# Designing an antibody against a bacterial SH3 domain-containing protein

The target is an SH3 domain-containing protein from Pseudonocardiaceae; the sequence shown may be just one domain of it. The binding site combines a long loop, nearby strands and the C-terminal tail.

Target sequence: MESSRIFAALGTVAAVLTWVNPPVAVAEPAGKEVPAAAACRQHAHSAKDPFNNGYPSKGSVPVRSAGPYADCRIDGYIDDSTRLHYHCYTTNDHGNTWTWVRVVGENIAGWVWDNNLKGNGSAVRC

The binder is an antibody Fv, with heavy and light variable domains.

Starting design: VH: QVQLLESGAELARPGASVKLSCKASGYTFTKSVLQWVRQRPGQGLEWIGAINPRTGKTRYSQKFKGKATLTADTSSSTASMQLSSLASEDSAVYYCARLEGYKDYWGQGTSVTVSS VL: DIQMTQSPSSLSASLGGKVTITCKANQDIENEVAWYQHKPGKGPRLLIYYASSLGSGISSRFSGSGSGRDYSFSISNLEPEDAATYYCLQEEDAPWTFGGGTKLEIK

The two are predicted to dock like this:
Amino acid sequence: MESSRIFAALGTVAAVLTWVNPPVAVAEPAGKEVPAAAACRQHAHSAKDPFNNGYPSKGSVPVRSAGPYADCRIDGYIDDSTRLHYHCYTTNDHGNTWTWVRVVGENIAGWVWDNNLKGNGSAVRC
Amino acid sequence: QVQLLESGAELARPGASVKLSCKASGYTFTKSVLQWVRQRPGQGLEWIGAINPRTGKTRYSQKFKGKATLTADTSSSTASMQLSSLASEDSAVYYCARLEGYKDYWGQGTSVTVSS
Amino acid sequence: DIQMTQSPSSLSASLGGKVTITCKANQDIENEVAWYQHKPGKGPRLLIYYASSLGSGISSRFSGSGSGRDYSFSISNLEPEDAATYYCLQEEDAPWTFGGGTKLEIK
């Protein structure tokens, strides 16, 4: 279940108040070409960063537990007040770095694109 | 292959300072954090702290704040720990390590003996 | 800071037997616990990480389990080389902290 706030996707403030939609996600890198094996796939994420405290750098950041790719299902949204514990970062097949985060105080974990994290994510490679 | 080579044994008097070094090889020094752990004779393992060599940022266990100072020199791929105001309870073996979960890398340990 | 209470502090066991060691955290550590073997004159050796995953090159005679605040580590089919001190380490939040250790003697 997603733990983030939901925002309207339609054009007016009044429509936002009466229709619940997922928040407009911040930009993430699109893939150019993906190997035939799949766009979304999991990476290892067990390494630990002793500098693990972090925050998103933007107000509506997707979290994707299935893999470090923009094609992976969004499991929730977090904002710049959401405290995170970082595990480690990985580089996906498109050359972009993503950090596995766990949301402090909630059972939500997954990949976040490093440019959407304060300090550009974890300093420890997975 | 990753190696962490620690400096040699130290003998010091109470009140002195020593600087221990840990030279890293076999990986890009700035792409992993280094951590320090000690064991006093007859005691358990204690986590001292960590340093990010790229940024110089440090984190310490509360017990070691003011006792240990971690630094890193990227030009020599060497992390260092200075221990100040030495006392007999600082006699221990000190390890540097990369504690990465699936596979850890440990130095061989540096013995520090503080005697009056 | 997260505190780890490890028990027992020592134990003796026979060759071929099984032992179990426990660690309890003072808060939920979400499986962020590792188990180490330490012998005099050598650096610590990682056995188990993330509560139950085997470290690189580690025998399946070693195992870990648990969740929340309560974690266990076991060695089956004890061998003479298993005589050592064993430690848990929480890696949920810095400062990282070790348990007090368990000295295992093989009779």
């Amino acid at each position: 279940m997603e733990s983030s706030r939901i925002f309207a996707a339609l054009g007016t403030v009044a429509a936002v108040l009466t229709w619940v939609n997922p928040p407009v996600a911040v930009a993430e890198p699109a893939g150019k070409e993906v190997p035939a094996a799949a766009a979304c796939r999991q990476h290892a994420h067990s390494a630990k960063d002793p500098f693990n405290n972090g925050y998103p750098s933007k107000g509506s950041v997707p979290v994707r537990s299935a893999g470090p790719y923009a094609d992976c299902r969004i499991d929730g949204y977090i904002d710049d007040s959401t405290r995170l514990h970082y595990h480690c970062y990985t580089t996906n097949d498109h050359g972009n770095t993503w950090t596995w985060v766990r949301v402090v105080g909630e059972n939500i974990a997954g990949w976040v694109w490093d440019n959407n994290l304060k300090g550009n994510g974890s300093a420890v490679r997975c | 292959q990753v190696q962490l080579l620690e400096s040699g044994a130290e003998l010091a008097r109470p009140g002195a300072s020593v600087k221990l070094s840990c030279k890293a090889s076999g990986y890009t020094f700035t792409k992993s954090v280094l951590q320090w752990v000690r064991q006093r004779p007859g005691q358990g393992l204690e986590w001292i702290g960590a340093i990010n060599p790229r940024t110089g940022k440090t984190r310490y266990s509360q017990k070691f704040k003011g006792k240990a100072t971690l630094t890193a020199d990227t030009s020599s791929s060497t992390a260092s720990m200075q221990l100040s105001s030495l006392a007999s309870e600082d006699s221990a073996v000190y390890y540097c390590a990369r504690l990465e979960g699936y596979k850890d890398y440990w130095g061989q340990g540096t013995s520090v003996t503080v005697s009056s | 800071d997260i505190q780890m209470t490890q028990s027992p502090s020592s134990l003796s066991a026979s060759l071929g037997g099984k032992v179990t060691i426990t660690c309890k955290a003072n808060q939920d550590i979400e499986n962020e616990v590792a188990w180490y073997q330490h012998k005099p004159g050598k650096g610590p050796r990682l056995l188990i990480y993330y509560a139950s995953s085997l470290g690189s090159g580690i025998s399946s005679r070693f195992s870990g389990s648990g969740s929340g605040r309560d974690y266990s580590f076991s060695i089956s089919n004890l061998e003479p080389e298993d005589a050592a001190t064993y430690y848990c380490l929480q890696e949920e939040d810095a400062p990282w902290t070790f348990g007090g250790g368990t000295k295992l003697e093989i009779k």

Residues are numbered sequentially along each chain, not by an antibody convention. Binder residues are labelled heavy or light; unlabelled residues belong to the target. Initially, the heavy chain gathers around Pro50 and Phe51, while light-chain glutamates pair with Lys48 and Arg102.

All structures and changes in binding here are predicted, not measured. Each step modifies the best design so far, the incumbent, and is compared with it.

## 1. Heavy Lys57 to Met and heavy Glu100 to Trp

Heavy Lys57, in CDR-H2, rests against Phe51; heavy Glu100, in CDR-H3, only grazes Ala47 and Lys48. Following these substitutions, predicted binding is essentially unaltered, and the starting design stays.

The methionine keeps the Phe51 contact, probably standing in for lysine's hydrocarbon stem. The tryptophan lies against Arg125, and heavy Gly101 makes a backbone hydrogen bond to that arginine, but heavy Gln35 leaves Pro50. New contacts need not add up to a gain.

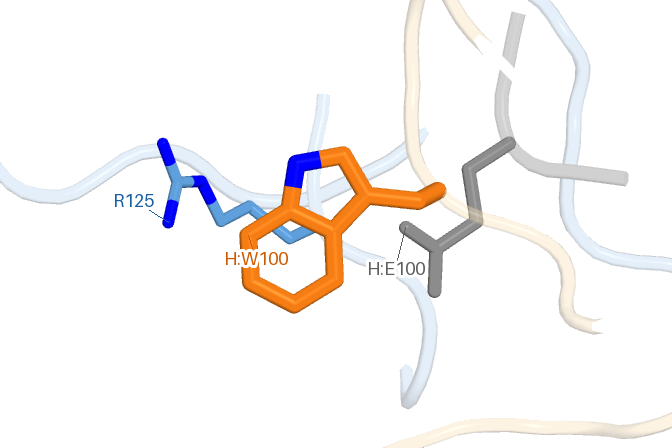
Heavy Glu100 to Trp beside Arg125, with the old side chain gray, the new one orange and target residues blue. In every panel, a dashed line is a polar contact in that particular model; the text goes by what most predictions agree on, which may be fewer bonds.

## 2. Heavy Ile51 to Thr

Heavy Ile51, in CDR-H2, has only a glancing contact with Phe51. The substitution is predicted to spare affinity, and the incumbent stands.

Threonine is equally peripheral, which probably explains the tolerance. Light Tyr49 loses contact with Ser46 at no evident cost.

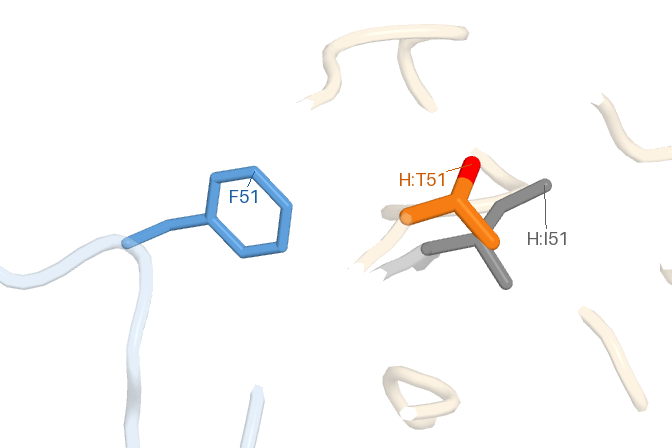
Heavy Ile51 to Thr, shown with Phe51.

## 3. Heavy Gly101 to Thr

Heavy Gly101, in CDR-H3, has no consistent contact with the target. The sequence containing threonine is predicted to bind far more tightly and becomes the incumbent.

The threonine nestles against Ala44, His45 and Cys126, hydrogen-bonds to the backbone and side chain of Ser46, and pairs its own backbone with that of Cys126. Light Glu91 also gains a salt bridge to Lys48. A small, branched residue with a hydroxyl seems well suited to linking the target's loop and tail, and may also steady CDR-H3.

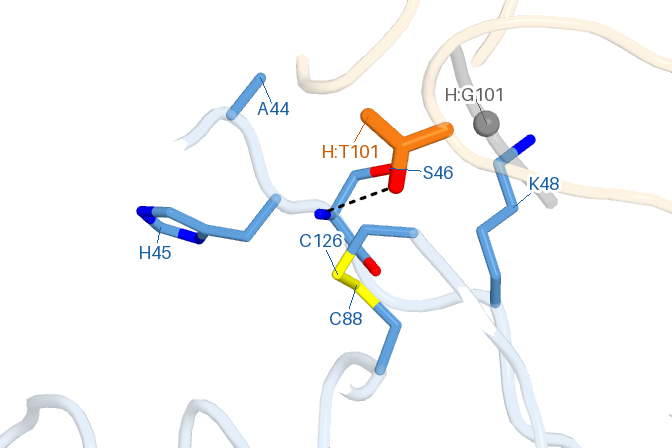
Heavy Gly101 to Thr among Ala44, His45, Ser46 and Cys126.

## 4. Heavy Asn52 to Asp

Heavy Asn52, in CDR-H2, brushes Phe51 and Ala123. For predicted binding, aspartate is harmful, and it is not kept.

The new side chain sits against Phe51. Its shape is almost unchanged, so the likely cost is stripping water from a charge that finds no partner on this nonpolar patch.

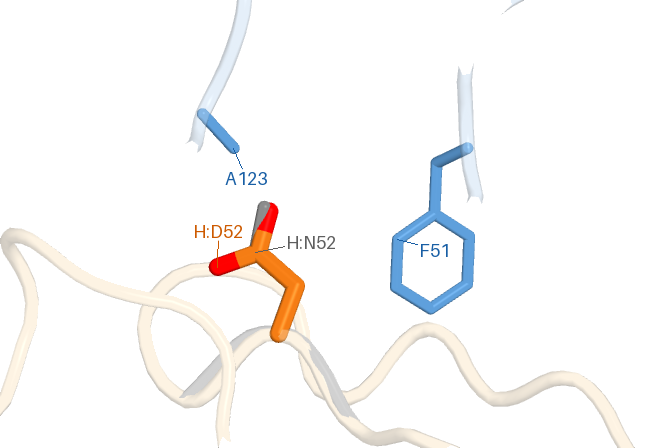
Heavy Asn52 to Asp, shown with Phe51 and Ala123.

## 5. Light Glu91 to Asp

Light Glu91, in CDR-L3, lies along Ala47 and Lys48 and forms a salt bridge with the lysine. The binder is changed by shortening this acid. What follows for predicted binding is impairment, so glutamate stays.

Aspartate keeps the salt bridge but no longer packs along Lys48. Despite some new light-chain contacts, heavy Thr101 loses its backbone bond to Cys126. The shorter reach may shift the fit of both chains.

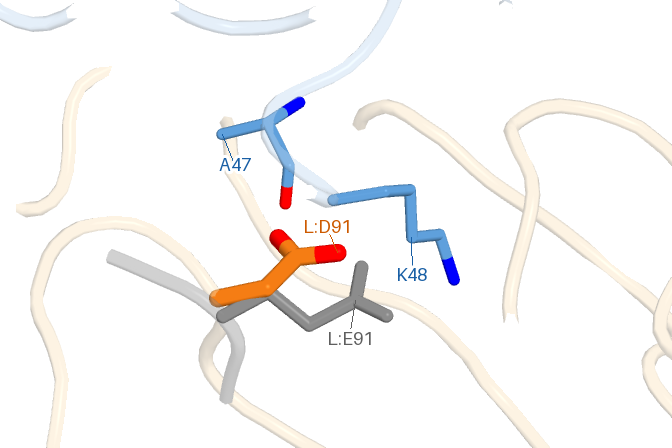
Light Glu91 to Asp, shown with Ala47 and Lys48.

## 6. Heavy Ala50 to Gln

Heavy Ala50, in CDR-H2, sits against Pro50 and Phe51. Following the substitution, predicted binding is greatly reduced, and alanine is retained.

The variant cannot be placed reliably on the target, so its contacts are unknown. Plausibly, a space that suits a methyl group cannot take a long polar side chain.

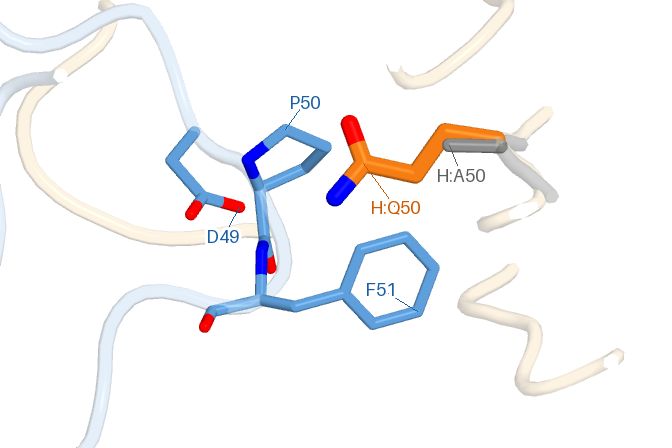
Heavy Ala50 to Gln, overlaid on the incumbent's pose with Asp49, Pro50 and Phe51.

## 7. Heavy Val33 to Tyr

Heavy Val33, in CDR-H1, contacts Pro50, Phe51 and Val124. Tyrosine severely compromises predicted affinity and is discarded.

The ring keeps those neighbours and also reaches Asp49 and Ala123, but heavy Glu100 loses Arg125 and light Tyr50 loses Ser46. Its bulk probably disturbs a fit that was already snug.

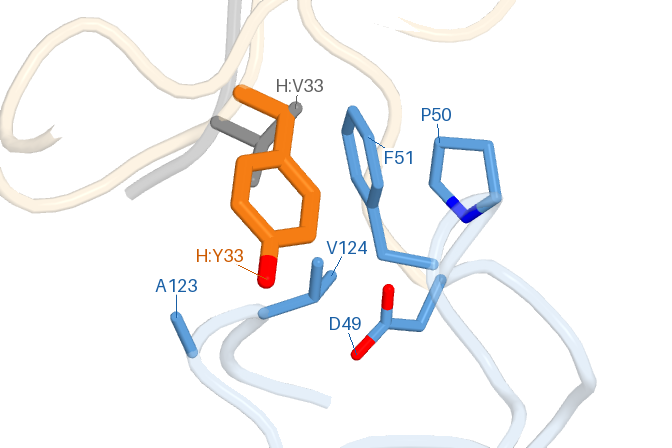
Heavy Val33 to Tyr among Asp49, Pro50, Phe51, Ala123 and Val124.

## 8. Heavy Tyr102 to Glu and light Glu30 to Lys

Heavy Tyr102, in CDR-H3, contacts Ala44 and Cys126 and hydrogen-bonds to their backbones. Light Glu30, in CDR-L1, leans on Arg102. The sequence containing both substitutions is predicted to bind more tightly and becomes the incumbent.

Heavy Glu102 retains only contact with Ala44, while heavy Glu100 moves from Arg125 to Cys126. Light Lys30 lies against Arg102 despite their like charges. These contacts do not explain the gain, and neither substitution can be credited alone.

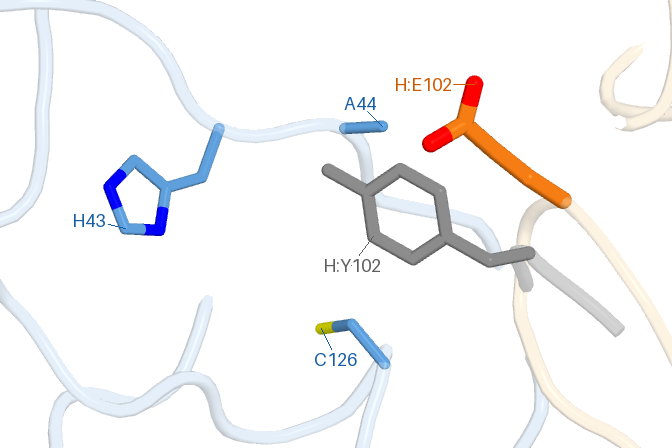
Heavy Tyr102 to Glu, shown with His43, Ala44 and Cys126.

## 9. Heavy Asn52 to Met

In this incumbent, heavy Asn52 rests against Phe51. For predicted binding, methionine is inconsequential, and asparagine remains.

Methionine touches both Phe51 and Ala123. Together with step 4, this suggests that the position accepts uncharged side chains, polar or not, more readily than an acid.

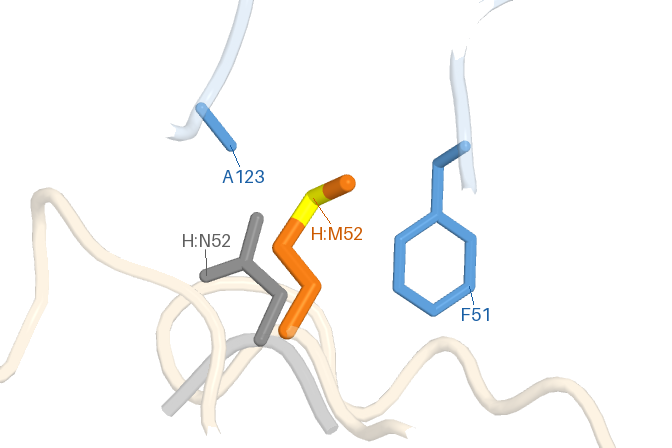
Heavy Asn52 to Met, shown with Phe51 and Ala123.

## 10. Heavy Ser32 to Tyr and light Glu32 to Gly

Heavy Ser32, in CDR-H1, skims Ala123, Val124 and Arg125. Light Glu32, in CDR-L1, contacts and hydrogen-bonds to His87 and the Ala47 backbone. With both changed, what follows for predicted binding is impairment, and neither is kept.

The tyrosine meets Arg125, but the glycine has no lasting contact, and heavy Lys31 loses a backbone hydrogen bond to Tyr89. Removing the acid's bonds is a plausible cause, though the tyrosine may contribute.

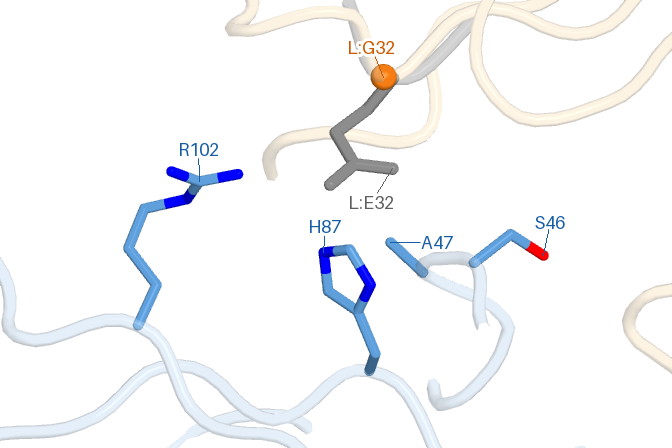
Light Glu32 to Gly, shown with Ser46, Ala47, His87 and Arg102.

## 11. Heavy Leu99 to Asp and light Tyr50 to Phe

Heavy Leu99, in CDR-H3, lightly contacts Lys48, Val124 and Arg125; light Tyr50, in CDR-L2, lies against His87. Following these substitutions, predicted binding is greatly reduced, and the incumbent holds.

The aspartate meets Lys48 without forming a salt bridge, and the phenylalanine largely loses His87. An unpaired charge at the base of CDR-H3 could be costly, but the two effects are not separated.

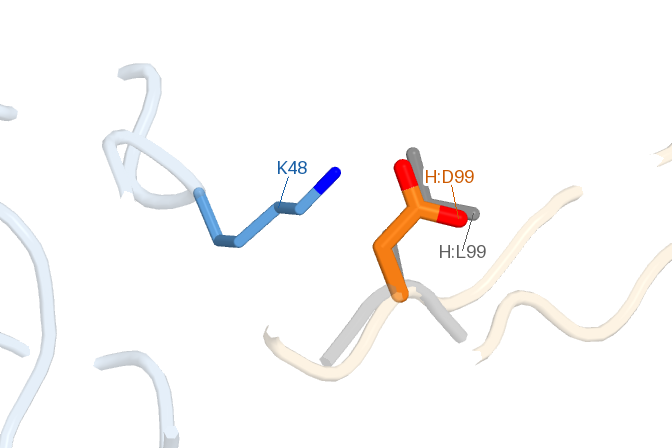
Heavy Leu99 to Asp, shown with Lys48.

## 12. Light Tyr50 to Thr

Light Tyr50, the neighbour of His87, now changes alone. Threonine is predicted to spare affinity, so the incumbent keeps its tyrosine.

The smaller residue gives up His87 and only grazes His45 and Ser46. The ring's contact thus seems dispensable, which casts suspicion on heavy Asp99 in step 11, although phenylalanine was never tried alone.

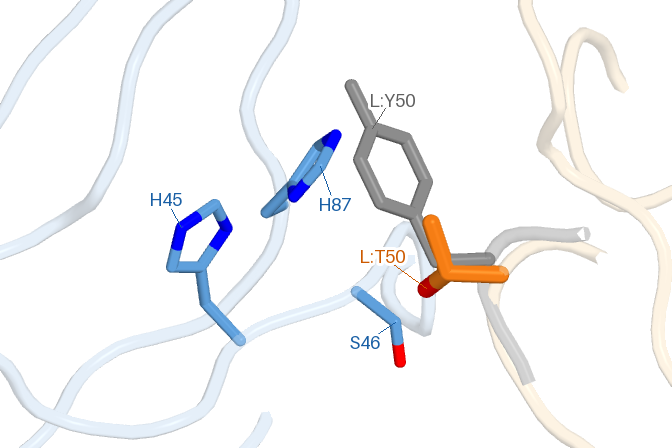
Light Tyr50 to Thr, shown with His45, Ser46 and His87.

## 13. Heavy Thr101 to Pro and heavy Glu102 to Tyr

Heavy Thr101 contacts Ala44, His45 and Cys126 and hydrogen-bonds to the backbones of Ser46 and Cys126; heavy Glu102 touches Ala44. The sequence containing both substitutions is predicted to bind far more loosely and is set aside.

Proline contacts His45, Ser46, Lys48, Cys88 and Cys126 without hydrogen bonding, and the tyrosine has no stable contact. Proline lacks both a hydroxyl and a backbone NH, making it the likelier cause, though its effect is not isolated.

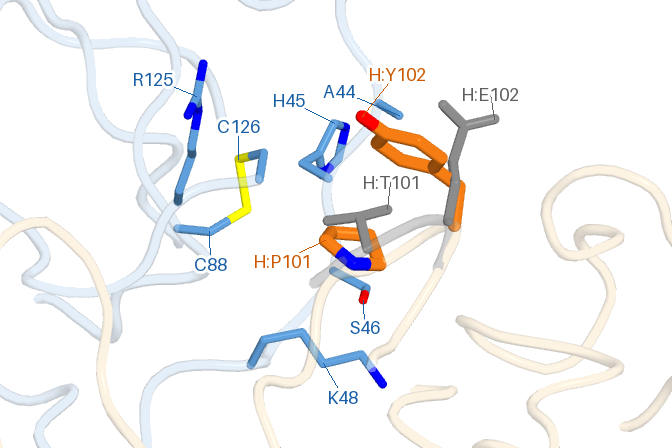
Heavy Thr101 to Pro and heavy Glu102 to Tyr, with target residues including His45, Ser46, Lys48, Cys88 and Cys126.

## 14. Light Glu92 to Asp

Light Glu92, in CDR-L3, forms a salt bridge with Arg102. For predicted binding, aspartate makes little difference, and the incumbent is unchanged.

The shorter acid loses the bridge and merely brushes the target's Asn52. Light Lys30 also no longer holds its charge near Arg102, so reduced repulsion may offset the lost attraction.

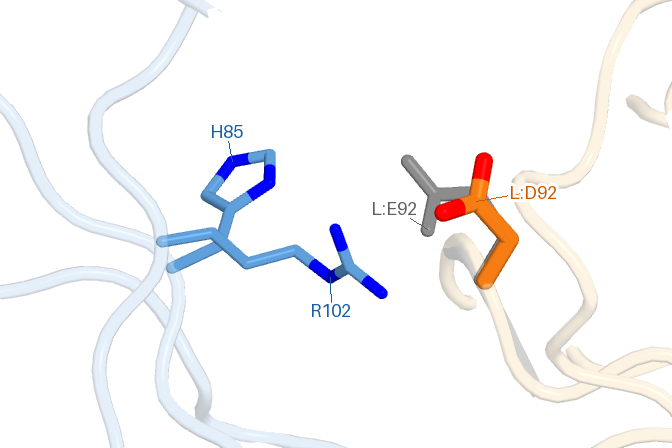
Light Glu92 to Asp, shown with His85 and Arg102.

## 15. Heavy Thr101 to Ile

Heavy Thr101, hydrogen-bonded to Ser46 and Cys126, is now changed alone. What follows for predicted binding is severe impairment, so threonine stays.

Isoleucine still contacts Ala44, His45, Ser46 and Cys126, but the hydrogen bonds vanish, and heavy Glu100 and heavy Glu102 lose their contacts with Cys126 and Ala44. Both residues are branched, so threonine's hydroxyl and smaller size are the likely advantages. This fits the results with glycine and proline.

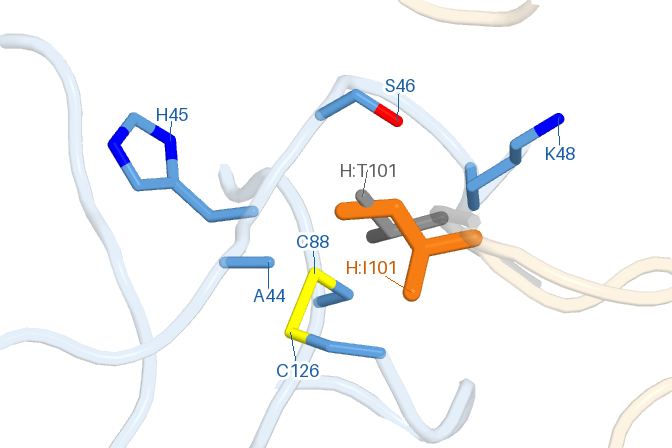
Heavy Thr101 to Ile among Ala44, His45, Ser46 and Cys126.

## 16. Light Glu32 to Asp

Light Glu32 hydrogen-bonds to His87 and the Ala47 backbone. Following the substitution, predicted binding is enhanced, and this design becomes the incumbent.

Aspartate gives up the backbone bond but still touches Ala47, keeps the His87 bond and adds a salt bridge to Arg102. Light Lys30 exchanges its like-charge encounter with Arg102 for a backbone hydrogen bond. The shorter acid appears better placed between the histidine and the arginine.

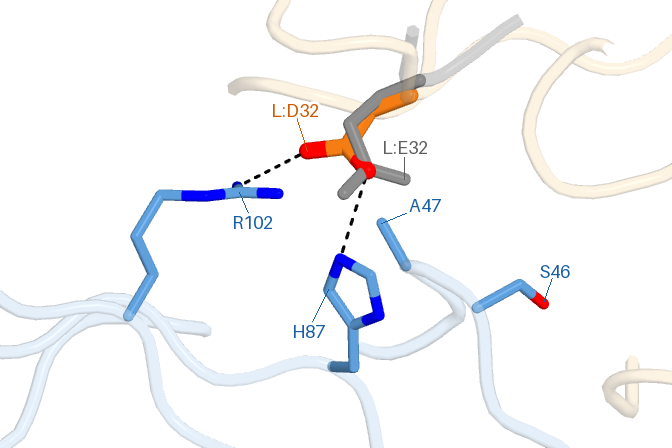
Light Glu32 to Asp, shown with Ser46, Ala47, His87 and Arg102.

## The final design and what the target wants

The best design overall carries heavy Gly101 to Thr, heavy Tyr102 to Glu, light Glu30 to Lys and light Glu32 to Asp. It is predicted to bind far better than the starting design, with a confidently modelled interface.

Final design: VH: QVQLLESGAELARPGASVKLSCKASGYTFTKSVLQWVRQRPGQGLEWIGAINPRTGKTRYSQKFKGKATLTADTSSSTASMQLSSLASEDSAVYYCARLETEKDYWGQGTSVTVSS VL: DIQMTQSPSSLSASLGGKVTITCKANQDIKNDVAWYQHKPGKGPRLLIYYASSLGSGISSRFSGSGSGRDYSFSISNLEPEDAATYYCLQEEDAPWTFGGGTKLEIK

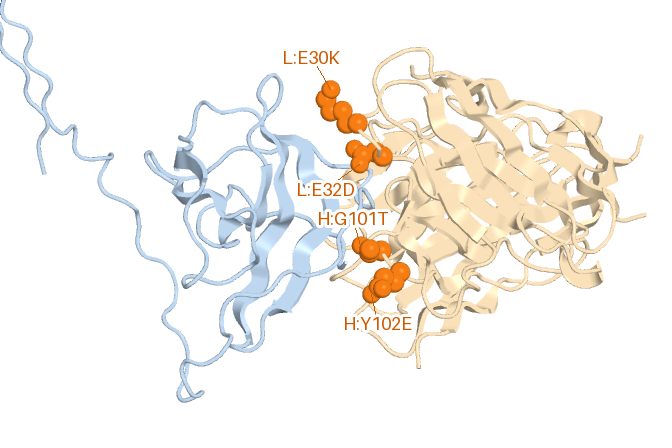
The final complex, with the target pale blue, the binder pale orange and side chains that differ from the start as orange spheres.

The predictions favor threonine at heavy 101, where a compact side chain and its backbone hydrogen-bond to Ser46 and Cys126. Over Pro50 and Phe51, they favor small nonpolar residues: valine at heavy 33 and alanine at heavy 50. On the light chain they favor acids of the proper reach, glutamate at 91 for Lys48 and aspartate at 32 for His87 and Arg102. Heavy Glu102 and light Lys30 are supported only as a pair. Heavy 51, light 50 and light 92 tolerate the single substitutions tried.

The predictions argue against bulk at heavy 33 or 50, an acid at heavy 52 and probably heavy 99, and losing the hydrogen bonds of heavy 101 or, less certainly, light 32.